# Shaping an antibody interface with ribosome-binding factor A

The target was ribosome-binding factor A from Lentisphaerota, possibly a single domain of it: MKNYSRLDRINELLRREIADLLERMDFHLDNCLVTVSEVVASPDLRHAKVYISILGGKQMSQKEKVLHFMETHRHHLQTKIAKDIIMKYTPVLEFVIDDSIEKGDRVLSIISEMEKEQK

The starting binder was an antibody Fv: VH: EVQLVESGGGLVQPGGSLRLSCAASGFKNSLYTDNWVRQAPGKGLEWVSWISHFGDDRYYADSVKGRFTISRDNAKNSLSLQMNSLRDEDTAVYYCARQSYLSIRRNSGVWGQGTTVTVSS VL: DIQMTQSPSSVSASVGDRVTITCRASQGFRYGIAWYQQKPGKAPKFLIYATNSLQSGVPSRFSGSGSGTDFTLTISSLQPEDFATYYCLQDLYFTFTFGGGTKVEIK

Predicted structure:
Amino acid sequence: MKNYSRLDRINELLRREIADLLERMDFHLDNCLVTVSEVVASPDLRHAKVYISILGGKQMSQKEKVLHFMETHRHHLQTKIAKDIIMKYTPVLEFVIDDSIEKGDRVLSIISEMEKEQK
Amino acid sequence: EVQLVESGGGLVQPGGSLRLSCAASGFKNSLYTDNWVRQAPGKGLEWVSWISHFGDDRYYADSVKGRFTISRDNAKNSLSLQMNSLRDEDTAVYYCARQSYLSIRRNSGVWGQGTTVTVSS
Amino acid sequence: DIQMTQSPSSVSASVGDRVTITCRASQGFRYGIAWYQQKPGKAPKFLIYATNSLQSGVPSRFSGSGSGTDFTLTISSLQPEDFATYYCLQDLYFTFTFGGGTKVEIK
């Protein structure tokens, strides 16, 4: 479908915009990096799923803080997206924690610690 | 133990109204989206409606737009579906379903047992 | 716009048979699809998420596989309690898109 190339561009624009907005909104989580790993918008651009990763975040309370912040400010984010990106519709956002990256980081951290001890 | 229980189904004439309810229990310390899904006799599953955690955004299947209204009350742990201008094709078992935001590994969520709506003269 | 196409629509099988059900999505999804089981008069039961991850409490005779847009549910040795209708599901855009279902019935 010819919308996939356009959708790929839009998904990346949304990912960058949401990530940039999070930085400007002074959201902080101690010793953690919060990233937007992927955005998947519907072809009609009326809704999008936003996948959020927390680097270094191991605790359920940290995940809940991130999701609560995102959900509390969802309309604010949608308003900013409408101002910053020219699109036919501003998508309604749904947030999901992507915890697949946490497994990878945990494995790499363990390997790094083992390498230090063998020096 | 997490549980969703639907109620409010029944027999109604075409053009009538019904309000379905879904009571949630055993859910703790999380954000959820809620959905209604229906199944007509002898047919497959059809998604009906979605609502955000705080109830500030809602989305509907084209077949029910303008006739159905989803709502939730987090203080009462309840989800509702107001169904107006009912048609024969709205006859179905209606399920509520709850999906957590916390992990992609648990998407599609927890389902209730269903409540039956019959639209008939 | 997303379509989930299941095949076959029904299959007739005996206890002990290997049963394979396919689902084709009109669009790929990074986090895969889910599979549900439904018996008459019952709510759907969650079997598999993320294409190949078994839900807790689901027997190991169930397995999922697939990549891109093509997905498969396999029952390695059919048991009497497995006669049911099976659905694939994708939630790519936060709404649910279901396949049409595959009824597994006694030969």

The site combined a helical surface around target L67, strands bearing V40, H47, Y51 and E94, and an acidic loop containing D98 and D99. Residues are numbered sequentially along each chain, not by an antibody convention. All structures and effects on binding were computed rather than measured. Each candidate was built from, and compared with, the best design so far, called the template.

## The heavy-chain loops and CDR-L3

Following heavy-chain F54→S and I104→V, the first candidate was predicted to bind more strongly. F54 had rested against target E71, whereas serine found no lasting partner. Valine retained the packing against target Y51 and D98, exchanged V96 for S100, and made a backbone hydrogen bond to D99 in place of the one to I97. The binder also shifted, bringing heavy-chain Y101 into a hydrogen bond with target E94. This repositioning may have helped, although neither swap could be credited alone. The candidate became the template.

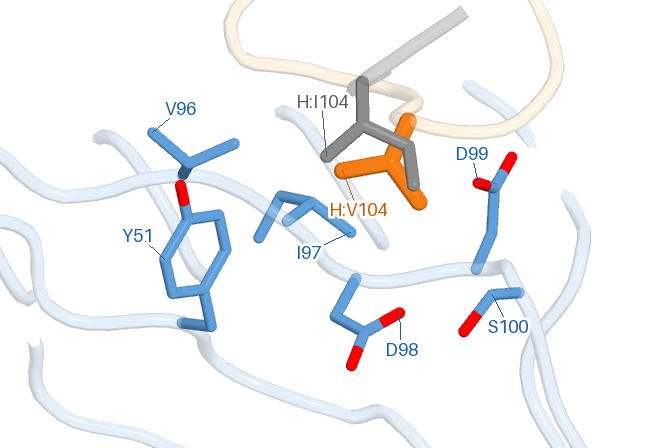
Heavy-chain I104→V beside target Y51, D98 and D99, with the old side chain gray, the new one orange and target residues blue. These views use one predicted model apiece and draw its polar contacts as dashes; the text counts only contacts that most of the models share.

The predicted outcome of light-chain Y93→L was a large loss of binding. Tyrosine had lain against target V40, and with leucine the binder could not be placed reliably. Leucine is also hydrophobic, so the ring's shape, reach or hydroxyl probably mattered. The template was retained.

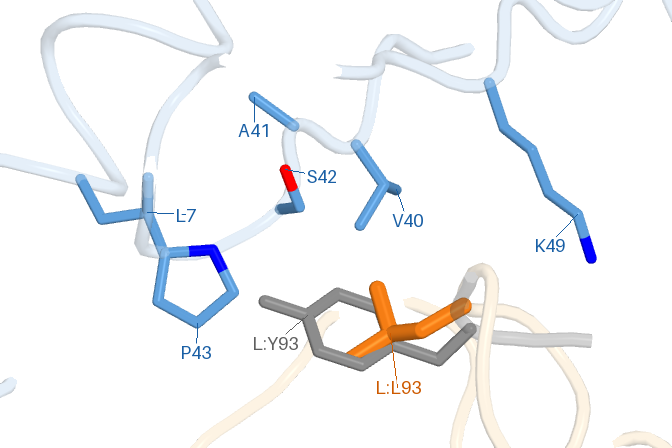
Light-chain Y93→L near target V40, A41, S42 and P43.

Heavy-chain Y101→F with light-chain L92→M was computed to be strongly destabilizing for binding. Y101 had touched target L67, E94 and V96, hydrogen-bonded to E94 and paired its backbone with I97. L92 had met target Y51 through packing and a backbone hydrogen bond. Removing the tyrosine hydroxyl that could donate to E94 was a plausible cause, but methionine may have contributed, and no dependable pose emerged. Neither swap was kept.

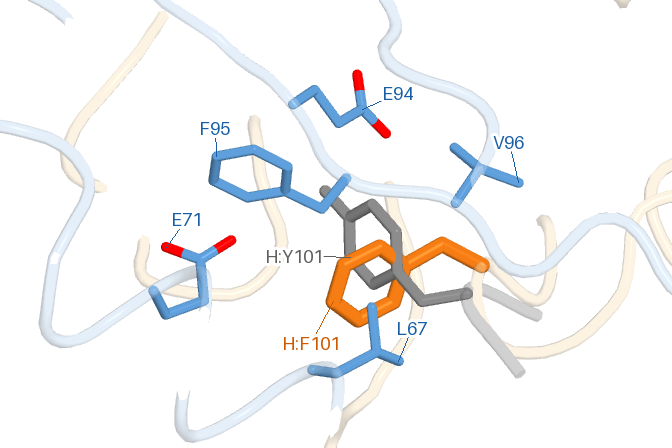
Heavy-chain Y101→F among target L67, E94 and V96.

Predicted binding for the heavy-chain L31→K candidate was far weaker than for the template, which stayed in place. Leucine had made a nonpolar contact with target L67. The candidate's placement was uncertain, but a charged lysine would presumably be costly to strip of water against that patch.

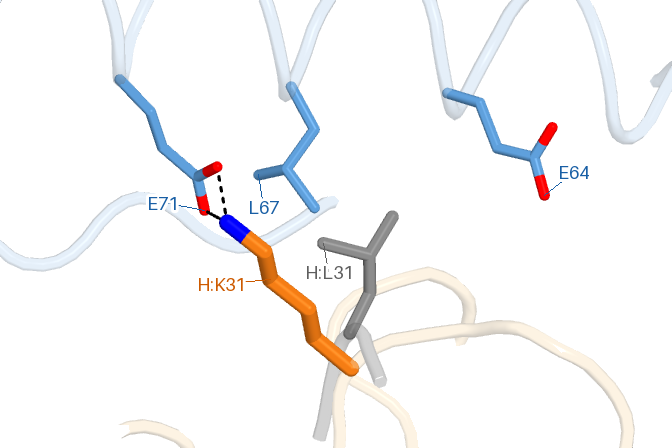
Heavy-chain L31→K beside target E64, L67 and E71.

Following heavy-chain S103→K and light-chain F94→A, the binder was expected to bind much more weakly. S103 had hydrogen-bonded to target D99, while F94 had covered target S42, H47 and A48. Lysine may have been too long despite its complementary charge, or alanine too small to replace the ring. No trustworthy arrangement was found, and both swaps were dropped.

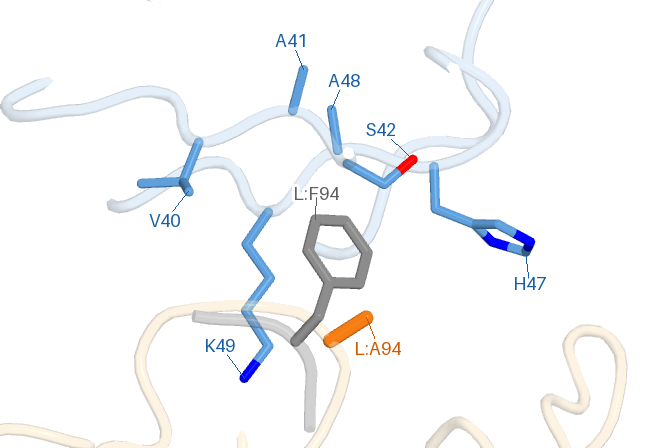
Light-chain F94→A near target S42, H47 and A48, with the candidate overlaid on the template's pose.

The modelled outcome of heavy-chain S100→D with light-chain F94→P was a steep loss of binding. S100 had only grazed target V96. Aspartate introduced negative charge near an acidic region, while proline removed the ring lying on target H47 and restricted the backbone. Either could have accounted for the poorly defined complex, and the template stood.

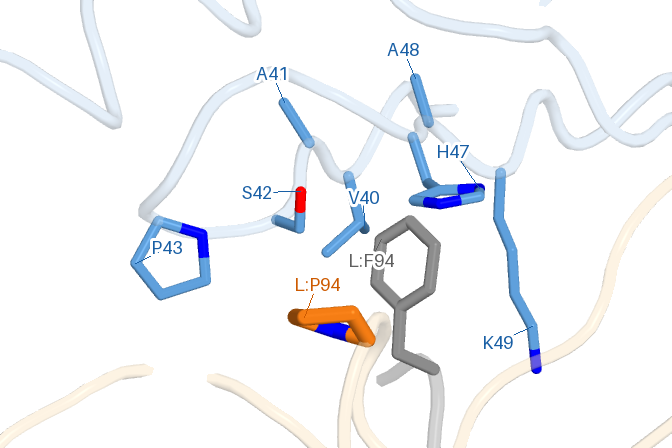
Light-chain F94→P near target S42, H47 and A48, with the candidate overlaid on the template's pose.

## Around the target's acidic loop

Heavy-chain R58→K with heavy-chain V104→I was computed to be strongly stabilizing for binding. Position 58 only brushed target H47 with either side chain. The restored isoleucine kept valine's contacts with target Y51, D98 and S100, along with the backbone hydrogen bond to D99. The contacts therefore did not explain the gain. Isoleucine's extra carbon may have filled the space better, but its effect was not separated from that of lysine. Both swaps entered the template.

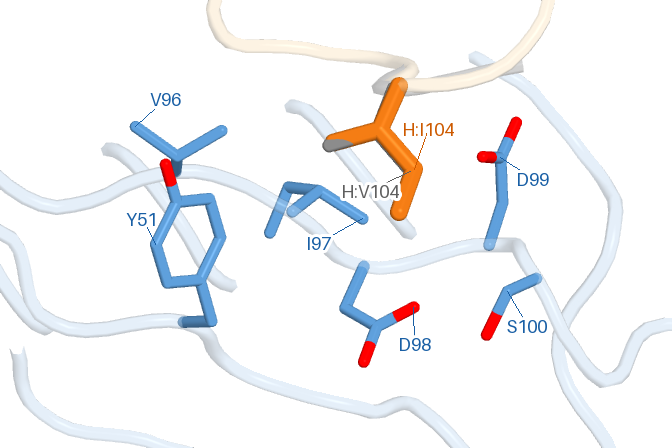
Heavy-chain V104→I beside target Y51, D98, D99 and S100.

With heavy-chain T33→H and S103→N, predicted binding fell far below the template's. T33 had hydrogen-bonded to target E94, and S103 to target D99, each placing a small hydroxyl-bearing residue beside an acid. The larger replacements may not have fitted that spacing, although the new pose was too uncertain to tell. The pair was discarded.

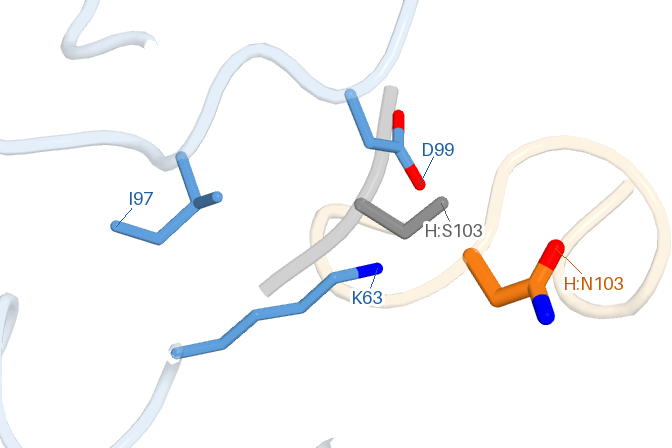
Heavy-chain S103→N near target K63, I97 and D99, with the candidate overlaid on the template's pose.

Following heavy-chain R105→K and light-chain Y93→N, the binder was predicted to hold the target much more weakly. R105 had leaned on target D99 and S100. In this template, Y93 had packed against target E38 and V40 and hydrogen-bonded to E38. Lysine preserved charge and asparagine polarity, but each gave up a broad, flat group, which may be why no clear binding mode emerged. The template was unchanged.

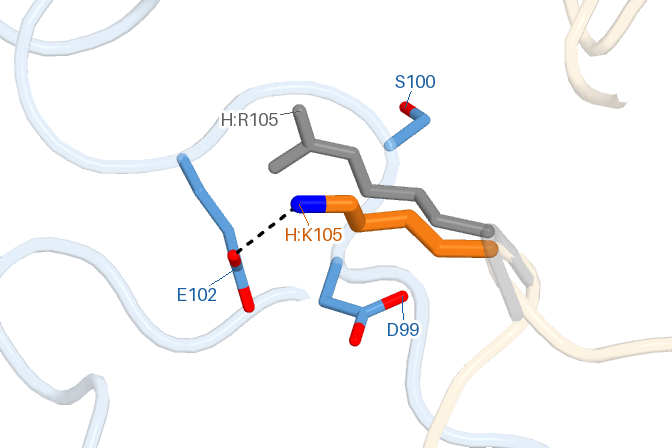
Heavy-chain R105→K beside target D99, S100 and E102.

The computed outcome of heavy-chain N29→P with light-chain Y31→L was a large drop in binding. N29 had scarcely reached target E64, and proline made no persistent contact. Leucine preserved Y31's packing against target E38 and Y51 but lost both the packing and the hydrogen bond with D98. Although contacts formed elsewhere, heavy-chain L31 left target L67, and heavy-chain D57 lost its salt bridge to target R74. Releasing D98 was a plausible contributor, though an effect of proline could not be excluded. Neither swap was carried forward.

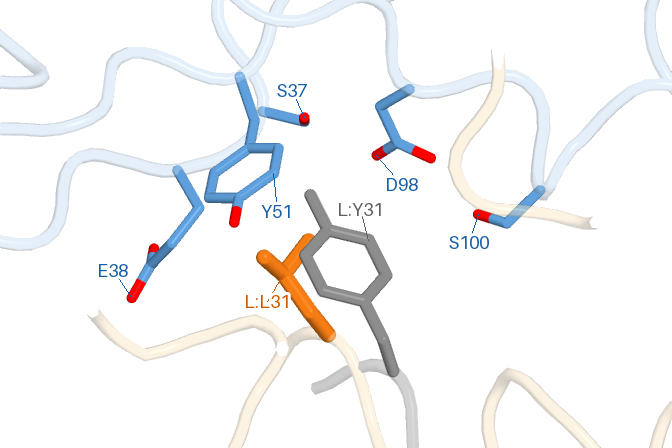
Light-chain Y31→L among target E38, Y51 and D98.

## Target H47 and its neighbours

Heavy-chain D57→Q was predicted to stabilize binding. Aspartate had formed a salt bridge with target R74, whereas glutamine hydrogen-bonded to target H47 and packed against H47 and V92. Neighbouring heavy-chain D56 took over the bridge to R74, and heavy-chain R105 gained one to target E102. The longer, neutral amide thus appeared to add contacts without leaving R74 unpaired. This candidate became the template.

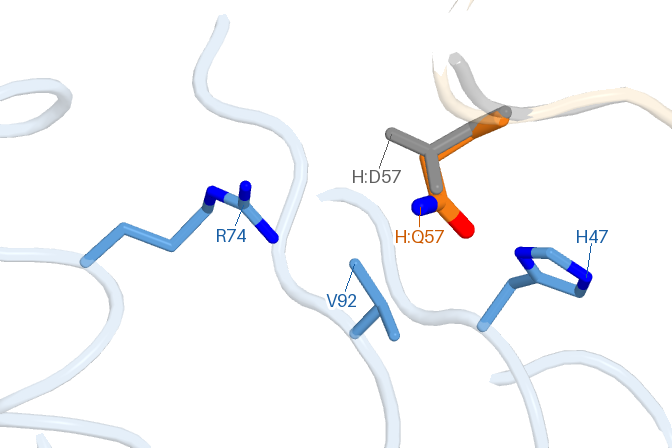
Heavy-chain D57→Q among target H47, R74 and V92.

Modelled binding for light-chain F94→N was far weaker than for the template. Phenylalanine had spanned target S42, H47 and K49, but asparagine reached only K49. The binder moved, gaining contacts with target E64 and E71 while losing the hydrogen bonds from heavy-chain Q57 to target H47 and from heavy-chain Y101 to target E94. The ring therefore seemed to help position both chains, and the template kept it.

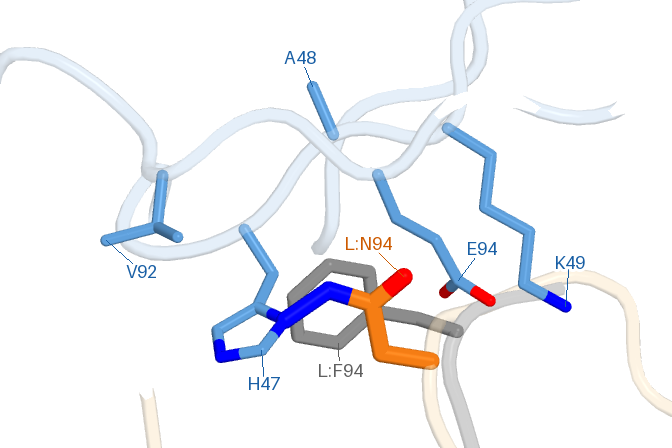
Light-chain F94→N near target H47, A48 and K49, with the template overlaid on the candidate's pose.

Following heavy-chain H53→W and Q57→D, the binder was expected to bind far more weakly. H53 had only skimmed target E71, while Q57 had engaged target H47 and V92. The candidate could not be positioned with confidence. Reversing the favorable glutamine swap probably contributed, and tryptophan's bulk may have added to the cost. Both were set aside.

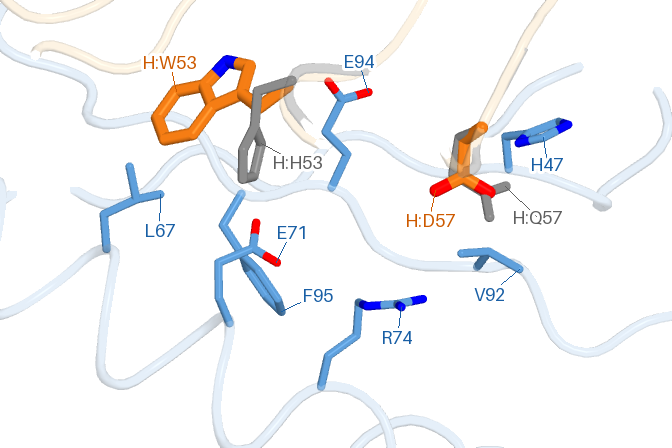
Heavy-chain Q57→D and H53→W near target H47, E71, R74 and V92, with the candidate overlaid on the template's pose.

The predicted outcome of heavy-chain H53→W with light-chain Y93→L was a large loss of binding. Tryptophan made fuller contact with target E71 than histidine had, while leucine kept target V40 but lost E38. The pose changed, breaking the hydrogen bonds of heavy-chain Q57 and Y101 to target H47 and E94, respectively. Because Y93→L alone had harmed an earlier template, the loss could not be pinned on tryptophan. The template stood.

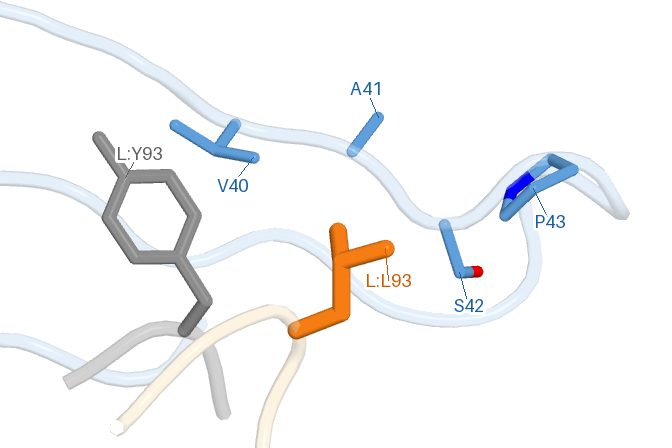
Light-chain Y93→L near target V40, S42 and P43, with the template overlaid on the candidate's pose.

Heavy-chain S100→N with light-chain F94→L was computed to be strongly destabilizing for binding. S100 had made only glancing contact with target V96, whereas F94 had lain across target S42, H47 and K49. No reliable pose resulted. Leucine may have been a poor substitute for a flat ring, although asparagine could also have disturbed CDR-H3. Neither swap was kept.

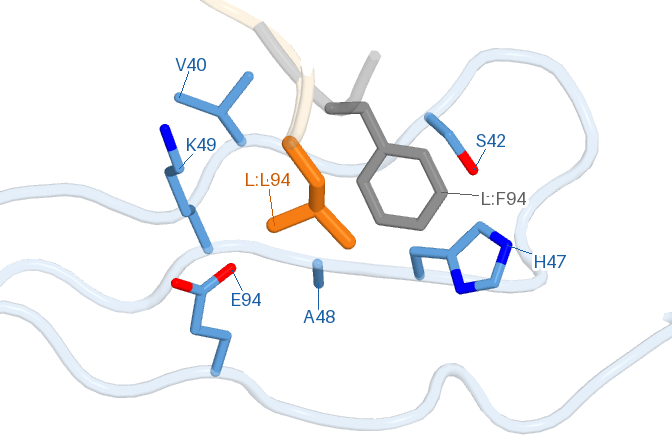
Light-chain F94→L beside target S42, H47 and K49.

## The interface as a whole

The best design carried heavy-chain F54→S, D57→Q and R58→K, with heavy-chain I104 restored and the light chain unchanged. Its interface was confidently modelled, and its predicted binding was far stronger than that of the starting binder.

Its sequence was: VH: EVQLVESGGGLVQPGGSLRLSCAASGFKNSLYTDNWVRQAPGKGLEWVSWISHSGDQKYYADSVKGRFTISRDNAKNSLSLQMNSLRDEDTAVYYCARQSYLSIRRNSGVWGQGTTVTVSS VL: DIQMTQSPSSVSASVGDRVTITCRASQGFRYGIAWYQQKPGKAPKFLIYATNSLQSGVPSRFSGSGSGTDFTLTISSLQPEDFATYYCLQDLYFTFTFGGGTKVEIK

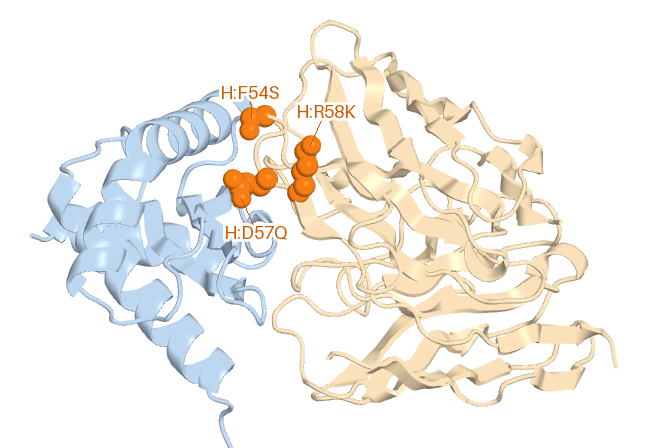
The whole final complex, with the target pale blue, the binder pale orange and side chains that differ from the start as orange spheres.

On the helical surface, the predictions favored a nonpolar side chain at heavy-chain 31, sharing target L67 with heavy-chain L102. Across the strands, they favored light-chain Y93 against target E38 and V40, and light-chain F94 against target S42, H47 and K49. Glutamine was preferred to aspartate at heavy-chain 57 beside target H47, with heavy-chain D56 pairing with target R74. The preferences at heavy-chain 31 and 57 and light-chain 93 and 94 rested on single swaps and were the clearest.

Paired swaps suggested, less firmly, that the target's acids suited hydroxyl-bearing partners: heavy-chain Y101 for E94, light-chain Y31 for D98 and heavy-chain S103 for D99. The favored design also placed hydrophobic heavy-chain I104 on target Y51 and positive heavy-chain R105 by target E102. Overall, the predictions argued against putting charge beside target L67, removing those hydroxyls, or replacing the light-chain aromatic rings with smaller side chains.